Interviewer: A tyrosine among valines and leucines marks this largely helical site on a DUF3572 family protein from Alphaproteobacteria.

The target is: MENIINTYQNRIKAMGFKPRRKEDVPVVMDVYCEALANAKIEGLELLADDHAFCLLLVETEIPVDVAINLAQEYNRDVLSRQKIAA

The starting design, a 94-residue minibinder, is: MSEEAKKIIEKLKKLLEEIAEALAEGKKEEADEITKEFLKLVGESGGLDARLKRILKNFQMVAGWNRGETEEEKEVLKKAYEELVKEVEEIASQ

The predicted pose of the binder on its target:
Amino acid sequence: MENIINTYQNRIKAMGFKPRRKEDVPVVMDVYCEALANAKIEGLELLADDHAFCLLLVETEIPVDVAINLAQEYNRDVLSRQKIAA
Amino acid sequence: MSEEAKKIIEKLKKLLEEIAEALAEGKKEEADEITKEFLKLVGESGGLDARLKRILKNFQMVAGWNRGETEEEKEVLKKAYEELVKEVEEIASQ
Repeated sequence: MENIINTYQNRIKAMGFKPRRKEDVPVVMDVYCEALANAKIEGLELLADDHAFCLLLVETEIPVDVAINLAQEYNRDVLSRQKIAA
Repeated sequence: MSEEAKKIIEKLKKLLEEIAEALAEGKKEEADEITKEFLKLVGESGGLDARLKRILKNFQMVAGWNRGETEEEKEVLKKAYEELVKEVEEIASQ
């Protein structure tokens, strides 16, 4: 079974989206890191794959609507793979 | 579902709505503070239902780092939060 992160990397490469502004990337990264730190304080750490997926989105200059759709698809895909493994 | 769990779920829903409202108004710092309150309540919830874990993961991945600047981006975020609220409501109704 293909690594789930590779699946979404390849999908993003195939997409023809209009990239967000480069100056927004550091801002988004700061927001992500703060949200991650807040979640850690409350014991709600993301799994390693989930973290890698989010970093993939943050680093690729993906527009907000594309990122939200991919995150929702990713979450359903994770649940589907867990169901098969059970 | 216990009465205590129902109260927690209702409060989680209200916090999500407040975060979305703050983001729609461009109040990013206020949204960040309410996000901390939301995550604290989740952490205190102890015996999380598996469906709540999924909603919280979706929140972390969708809301935690997406900040809309344009009106189009804010509208997309608003709809994403409405979906999260709907999922919370579905858990509360079961």

How do they meet?

Designer: Binder Trp65 lies against that tyrosine, target Tyr32, while the binder's second, third and fourth helices all touch the site. Every structure here, and every gain, loss or tie, is a computational estimate rather than a measurement.

Interviewer: With the starting design as the baseline, how does N58K compare?

Designer: It probably underperforms. Binder Asn58, on the third helix, hydrogen-bonds to target Asn75, whereas the variant cannot be placed reliably. Lysine is longer and can only donate hydrogen bonds, so it may not reproduce the pairing of amides.

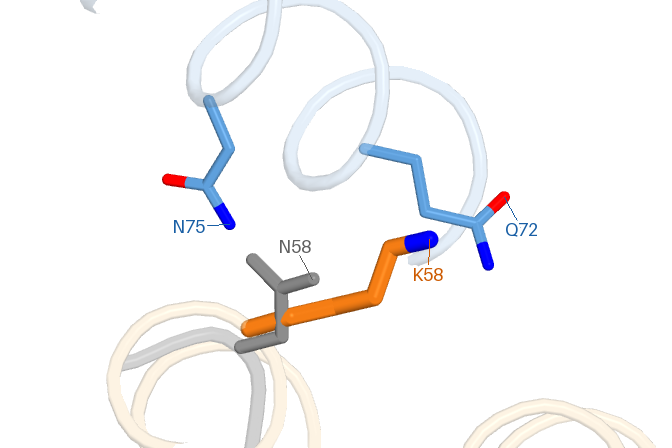
N58K overlaid on the baseline pose near target Gln72 and Asn75, with the old side chain gray, the new one orange and target residues blue. Here and below, any dashes link polar atoms that lie close in one sampled model; only those that persist from model to model count as bonds in the text.

Interviewer: Where does N66I+E73R stand?

Designer: Behind the baseline, as predicted. Binder Asn66, in a loop, and Glu73, on the fourth helix, both rest against target Val64. The variant's position is uncertain, and I can't separate the added hydrophobic branch from the charge reversal.

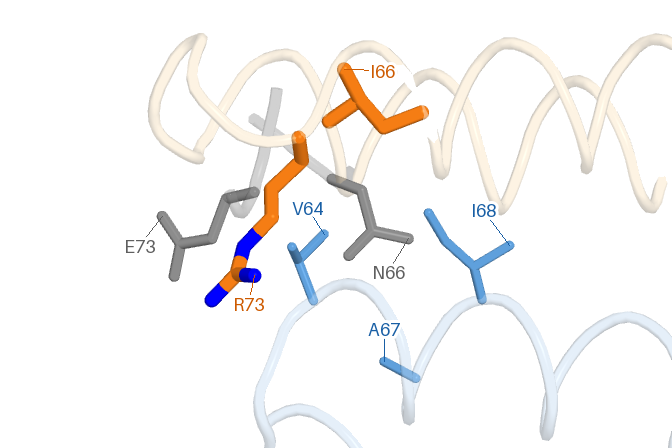
N66I+E73R with target Val64, Ala67 and Ile68.

Interviewer: Is V42K expected to enhance or reduce affinity?

Designer: It is expected to reduce it. Binder Val42, on the second helix, meets Leu44 in a target loop. With lysine, no dependable arrangement emerges; a charged tip is plausibly a poor partner for leucine.

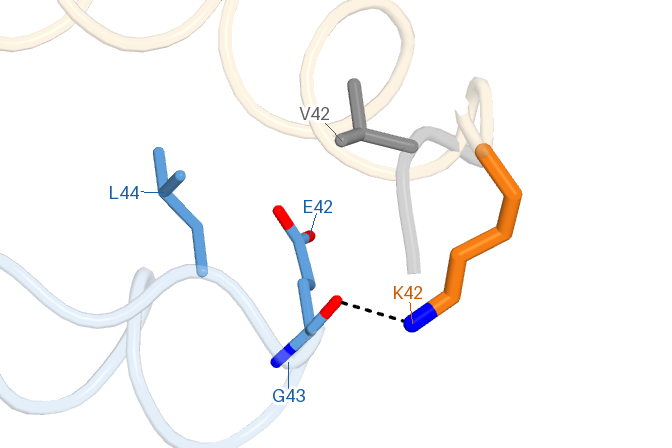
V42K beside target Glu42, Gly43 and Leu44.

Interviewer: Is K36F+R54E a stronger binder or a weaker one?

Designer: A weaker one, by prediction. Binder Lys36 only grazes target Asn38, and binder Arg54, on the third helix, has no lasting partner. Both positive charges go and the complex becomes uncertain, but the old contacts don't explain why.

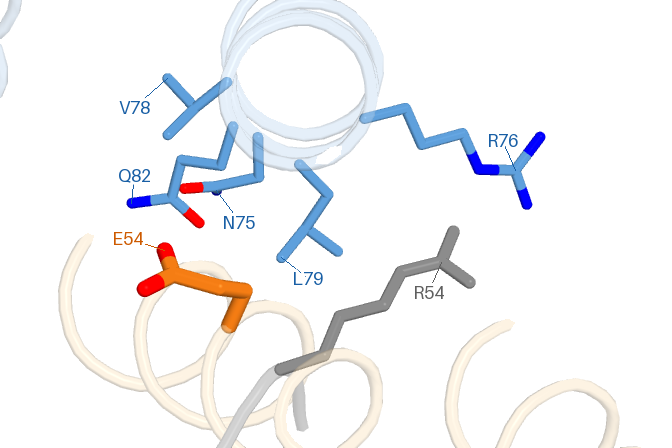
R54E near target Asn75, Arg76, Val78 and Leu79.

Interviewer: Does K36M+G64A raise binding?

Designer: It doesn't; predicted binding falls. Binder Lys36, on the second helix, brushes target Asn38, and binder Gly64, on the third, brushes target Val31. Both replacements add nonpolar character, yet no clear binding mode results. Neither can be singled out.

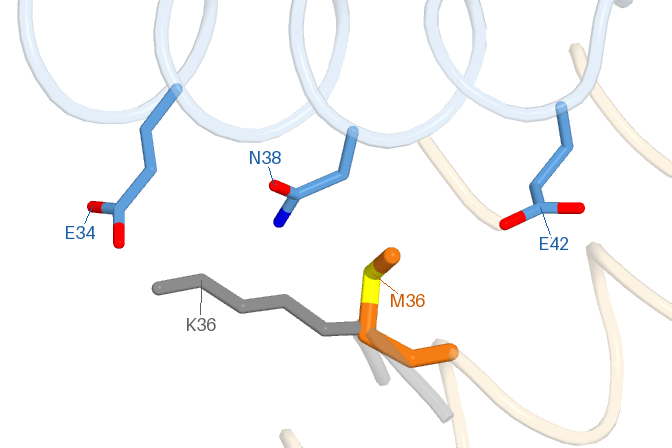
K36M with target Glu34, Asn38 and Glu42.

Interviewer: What's your best estimate for R54W+A80I?

Designer: It weakens binding, by this estimate. Binder Arg54 has no regular contact, while binder Ala80, on the fourth helix, sits against target Ile68. The variant's placement is unresolved. Isoleucine might crowd that spot, though the bulky tryptophan could also be responsible.

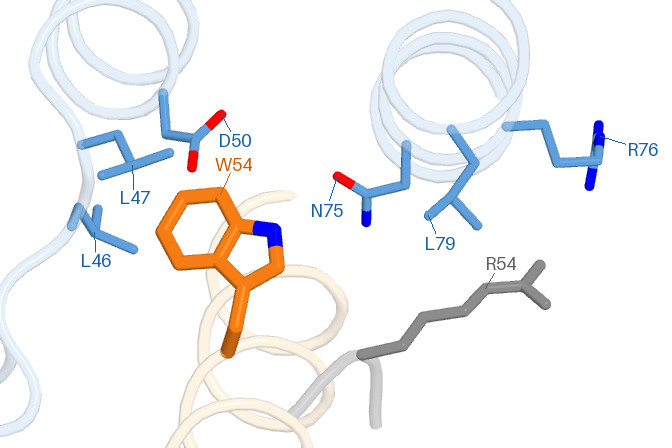
R54W overlaid on the baseline pose near target Leu46, Leu47, Asp50 and Leu79.

Interviewer: How does K57E compare with the baseline?

Designer: It probably does worse. Binder Lys57, on the third helix, holds no consistent contact, and the variant has no trustworthy fit. Repulsion from the target's acidic Glu45 and Asp50 is conceivable, but no lost contact accounts for it.

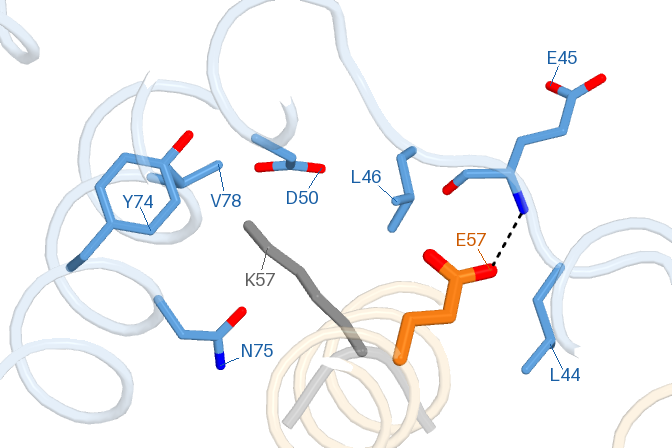
K57E near target Leu44, Glu45, Leu46 and Asp50.

Interviewer: Where does K57F+W65K land?

Designer: It is predicted to trail the baseline, with its orientation in doubt. Binder Lys57 lacks a firm partner, but binder Trp65, on the same helix, nestles among target Val31, Tyr32, Leu57 and Val58. Putting a charge in that hydrophobic patch looks costly, although this trial doesn't isolate it.

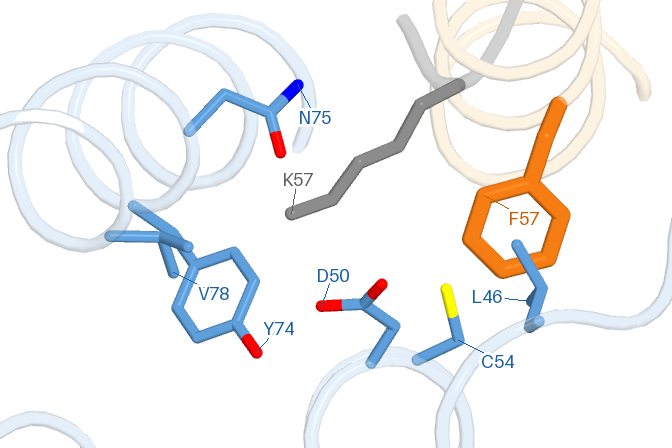
K57F overlaid on the baseline pose near target Leu46, Asp50, Cys54 and Tyr74.

Interviewer: Should E73R+A80S enhance affinity or reduce it?

Designer: The expectation is a reduction. Binder Glu73 and Ala80 touch target Val64 and Ile68, respectively, and the variant's contacts can't be established. Serine may suit isoleucine poorly. E73R has now appeared in two losing pairs, but never alone.

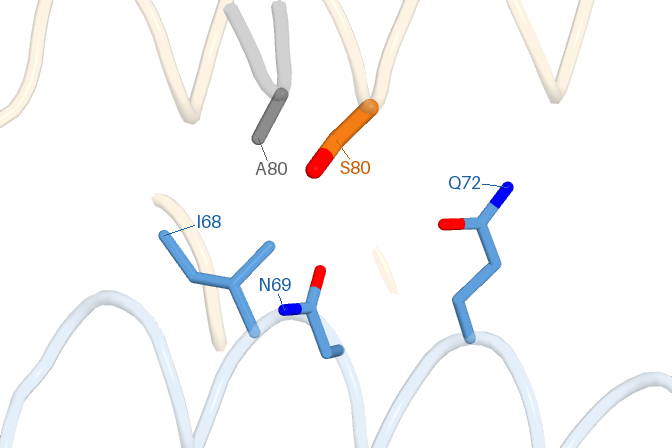
A80S beside target Ile68, Asn69 and Gln72.

Interviewer: Is R54I stronger or weaker?

Designer: Weaker, as modelled, and without a settled arrangement. This edit stands alone, so binder Arg54 seems to matter despite having no persistent contact. Its reach or charge may help, but the baseline's contacts don't tell us.

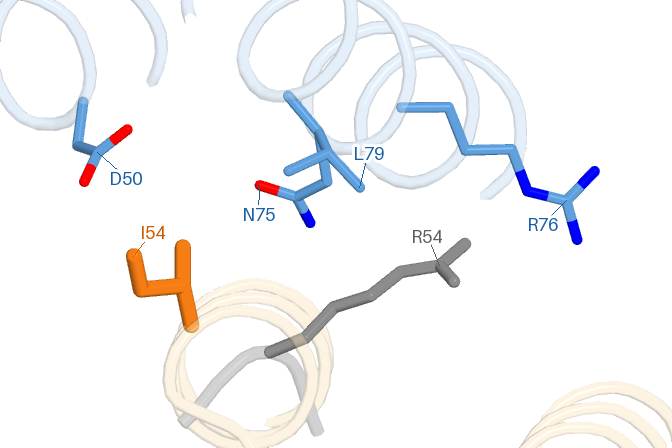
R54I near target Asp50, Asn75, Arg76 and Leu79.

Interviewer: Does A80L improve binding?

Designer: No, it lowers computed binding. Binder Ala80 offers a small methyl group to target Ile68; with leucine, the fit becomes unclear. Together with the paired isoleucine and serine edits, this suggests a preference for something small and nonpolar.

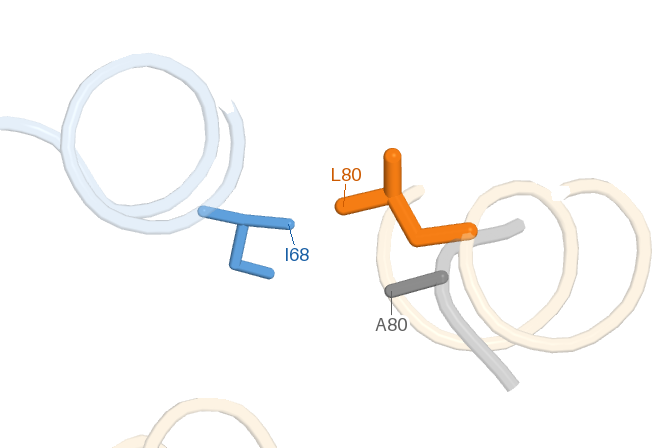
A80L beside target Ile68.

Interviewer: Would you estimate that V42A strengthens, weakens or preserves binding?

Designer: Weakens, on this estimate, leaving the binder's placement ambiguous. Alanine may be too short to cover target Leu44 as binder Val42 does. Since lysine also loses, both size and hydrophobicity appear to count.

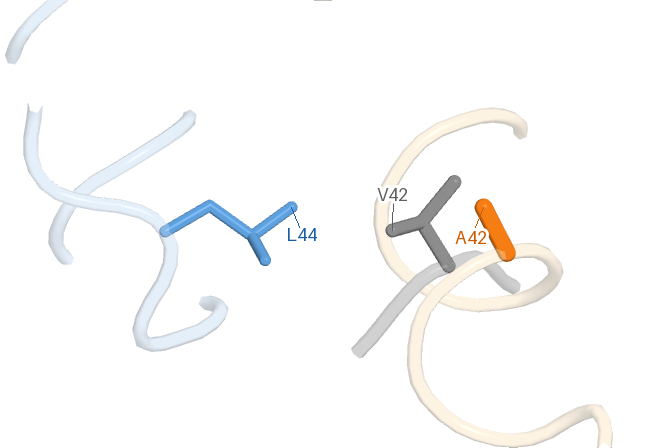
V42A overlaid on the baseline pose beside target Leu44.

Interviewer: How does F38L+G64D measure up?

Designer: It probably outperforms the baseline by a wide margin, and both edits carry forward. Binder position 38, on the second helix, has no sustained target contact as either phenylalanine or leucine. Where binder Gly64 skimmed target Val31, Asp64 rests on target Ala35. Elsewhere, binder Arg54 gains contact with target Val78, binder Phe59 meets target Ile68, and the backbone of binder Ile55 hydrogen-bonds to target Asn75.

Those scattered gains suggest that the third helix seats differently. Leucine could alter the binder's internal packing, and replacing flexible glycine could steady the helix, though G64A brought no gain in its pair. Neither edit can take the credit alone.

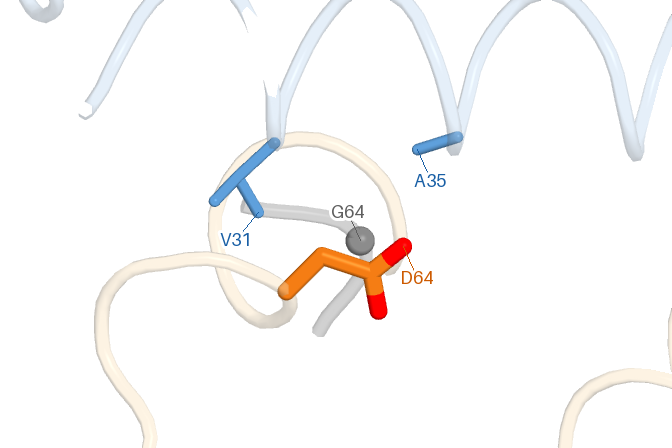
G64D with target Val31 and Ala35.

Interviewer: Against this new baseline, where does L39M+L77K stand?

Designer: Far behind, in the prediction. Binder Leu39, on the second helix, contacts target Ala39 and Leu44; binder Leu77, on the fourth, contacts target Ile68. The variant has no reliable geometry. Charging a hydrophobic contact seems harsher than swapping in methionine, but either could contribute.

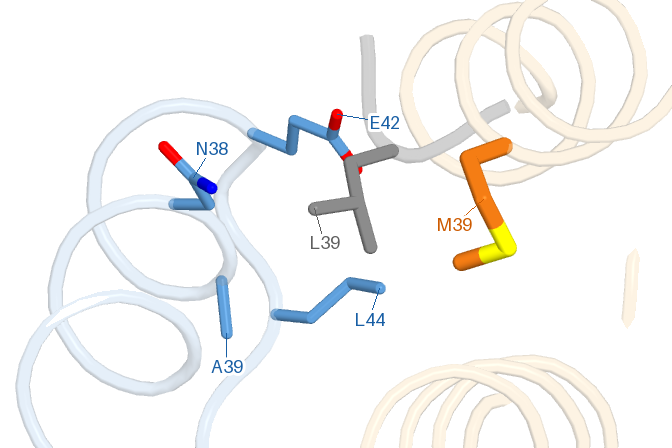
L39M among target Asn38, Ala39, Glu42 and Leu44.

Interviewer: Is L84E expected to be enhancing or reducing?

Designer: Sharply reducing, by expectation, with no definite docking arrangement. Binder Leu84, on the fourth helix, has no stable target contact, so the interface doesn't explain this. It might support the binder's own fold.

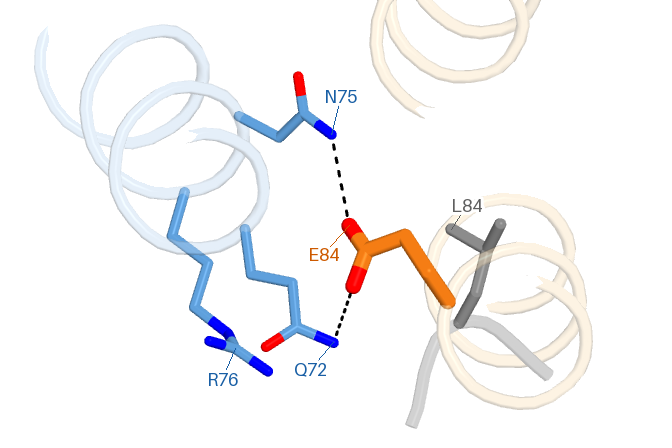
L84E near target Gln72, Asn75 and Arg76.

Interviewer: Which describes I55P+L77K, stronger or weaker?

Designer: Much weaker, as computed, and the complex is left uncertain. Binder Ile55 lies against target Asn75 and Leu79, besides making its backbone hydrogen bond to Asn75. Proline lacks a backbone NH and tends to distort helices. But L77K again puts a charge where leucine met target Ile68, so the blame can't be divided.

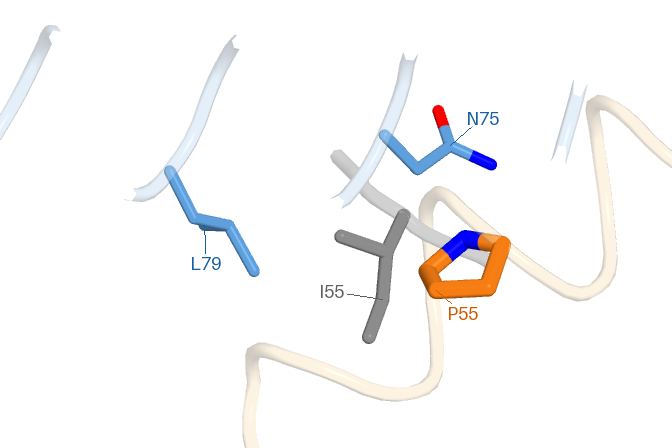
I55P beside target Asn75 and Leu79.

Interviewer: Does I55L raise binding?

Designer: It doesn't; the prediction is lower binding. Binder Leu55 keeps the backbone hydrogen bond and the packing with target Asn75, but loses target Leu79. The two side chains are isomers, so isoleucine's branching pattern probably suits that contact better.

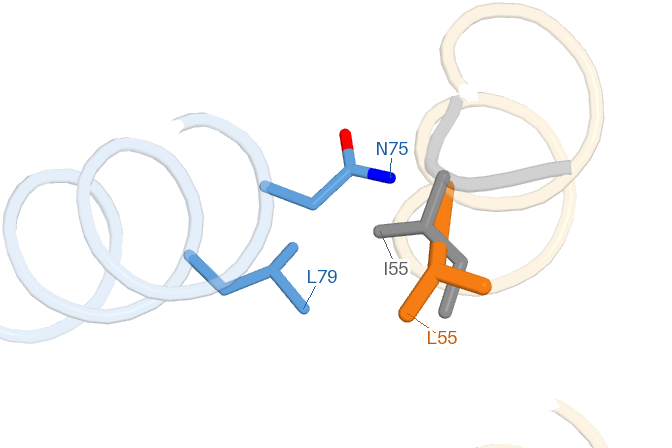
I55L with target Asn75 and Leu79.

Interviewer: What do you estimate for A80Y?

Designer: It weakens binding greatly, by this estimate. In this baseline, binder Ala80 sits against target Gln72. With tyrosine there is no convincing placement, perhaps because the ring needs more room than is available, as suspected for leucine and isoleucine.

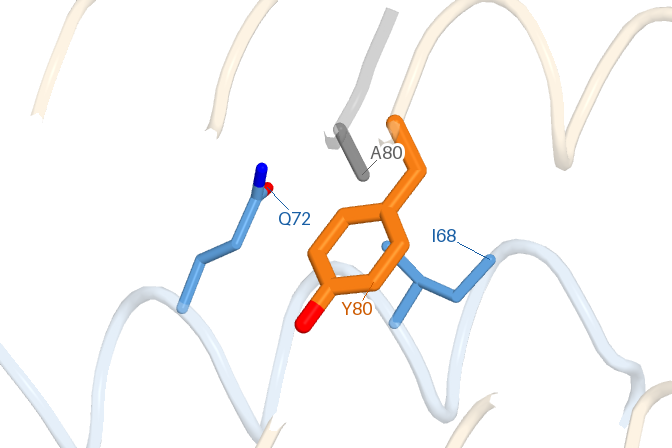
A80Y near target Ile68 and Gln72.

Interviewer: How does W65F compare with the baseline?

Designer: It probably does better, and it becomes the baseline. Binder Trp65 touches target Val28, Val31, Tyr32, Cys54, Leu57 and Val58; Phe65 keeps all but Cys54. The smaller ring may settle more comfortably while preserving the hydrophobic surface that lysine would give up. The contacts alone don't explain the gain.

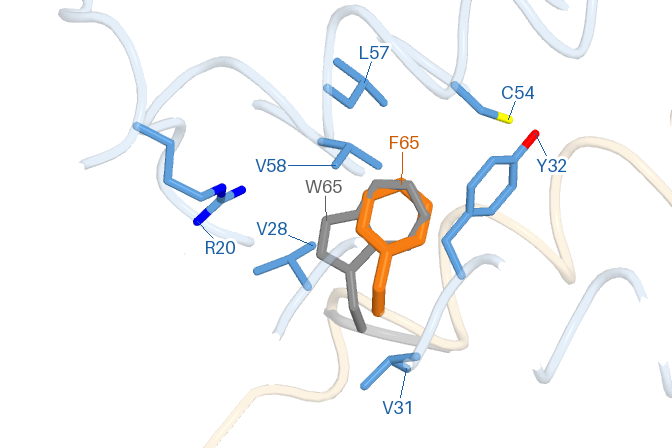
W65F among target Val28, Val31, Tyr32, Cys54, Leu57 and Val58.

Interviewer: Which design is best overall?

Designer: The one carrying F38L+G64D+W65F. It is predicted to bind far better than the start, with a confidently modelled interface.

Its sequence is: MSEEAKKIIEKLKKLLEEIAEALAEGKKEEADEITKELLKLVGESGGLDARLKRILKNFQMVADFNRGETEEEKEVLKKAYEELVKEVEEIASQ

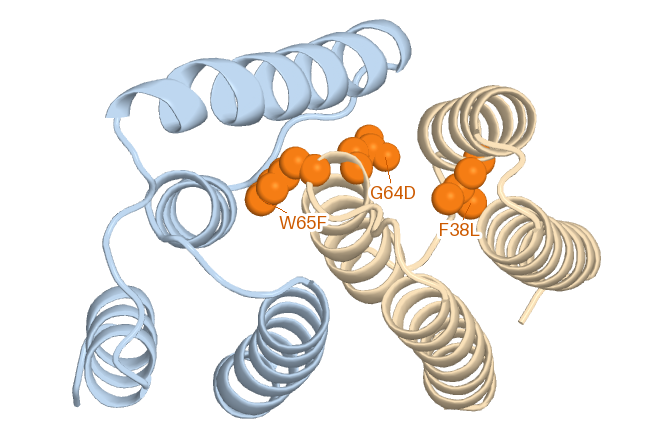
The whole final complex, with the target pale blue, the binder pale orange and the side chains that differ from the start as orange spheres.

Interviewer: What does this target want from a binder?

Designer: The predictions favor a third helix that combines hydrophobic packing with polar anchors. Phenylalanine is preferred to tryptophan at binder position 65, in the patch around target Tyr32. Nearby, binder Met61 also meets Tyr32, and binder Val62 meets target Leu57 and Ala71, though neither was edited. Binder Ile55 supplies the shape for target Leu79, and Leu38 with Asp64 is favored as a pair.

The polar anchors look worth keeping. In the final model, binder Arg54 forms a salt bridge with target Asp50, binder Asn58 hydrogen-bonds to target Asp50 and Asn75, and binder Lys57 hydrogen-bonds to the backbone of target Glu45. Binder Glu87 adds an untested salt bridge to target Arg76.

On the flanks, the predictions favor nonpolar side chains: binder Leu39 and Val42 against target Leu44, binder Leu77 against target Ile68, and a small alanine at binder position 80. They argue against bulk at 80, shrinking or charging 42, lysine at 58, isoleucine at 54, and glutamate at 57 or 84. Proline at 55 and lysine at 65 or 77 also look unfavorable, though that evidence comes only from paired edits.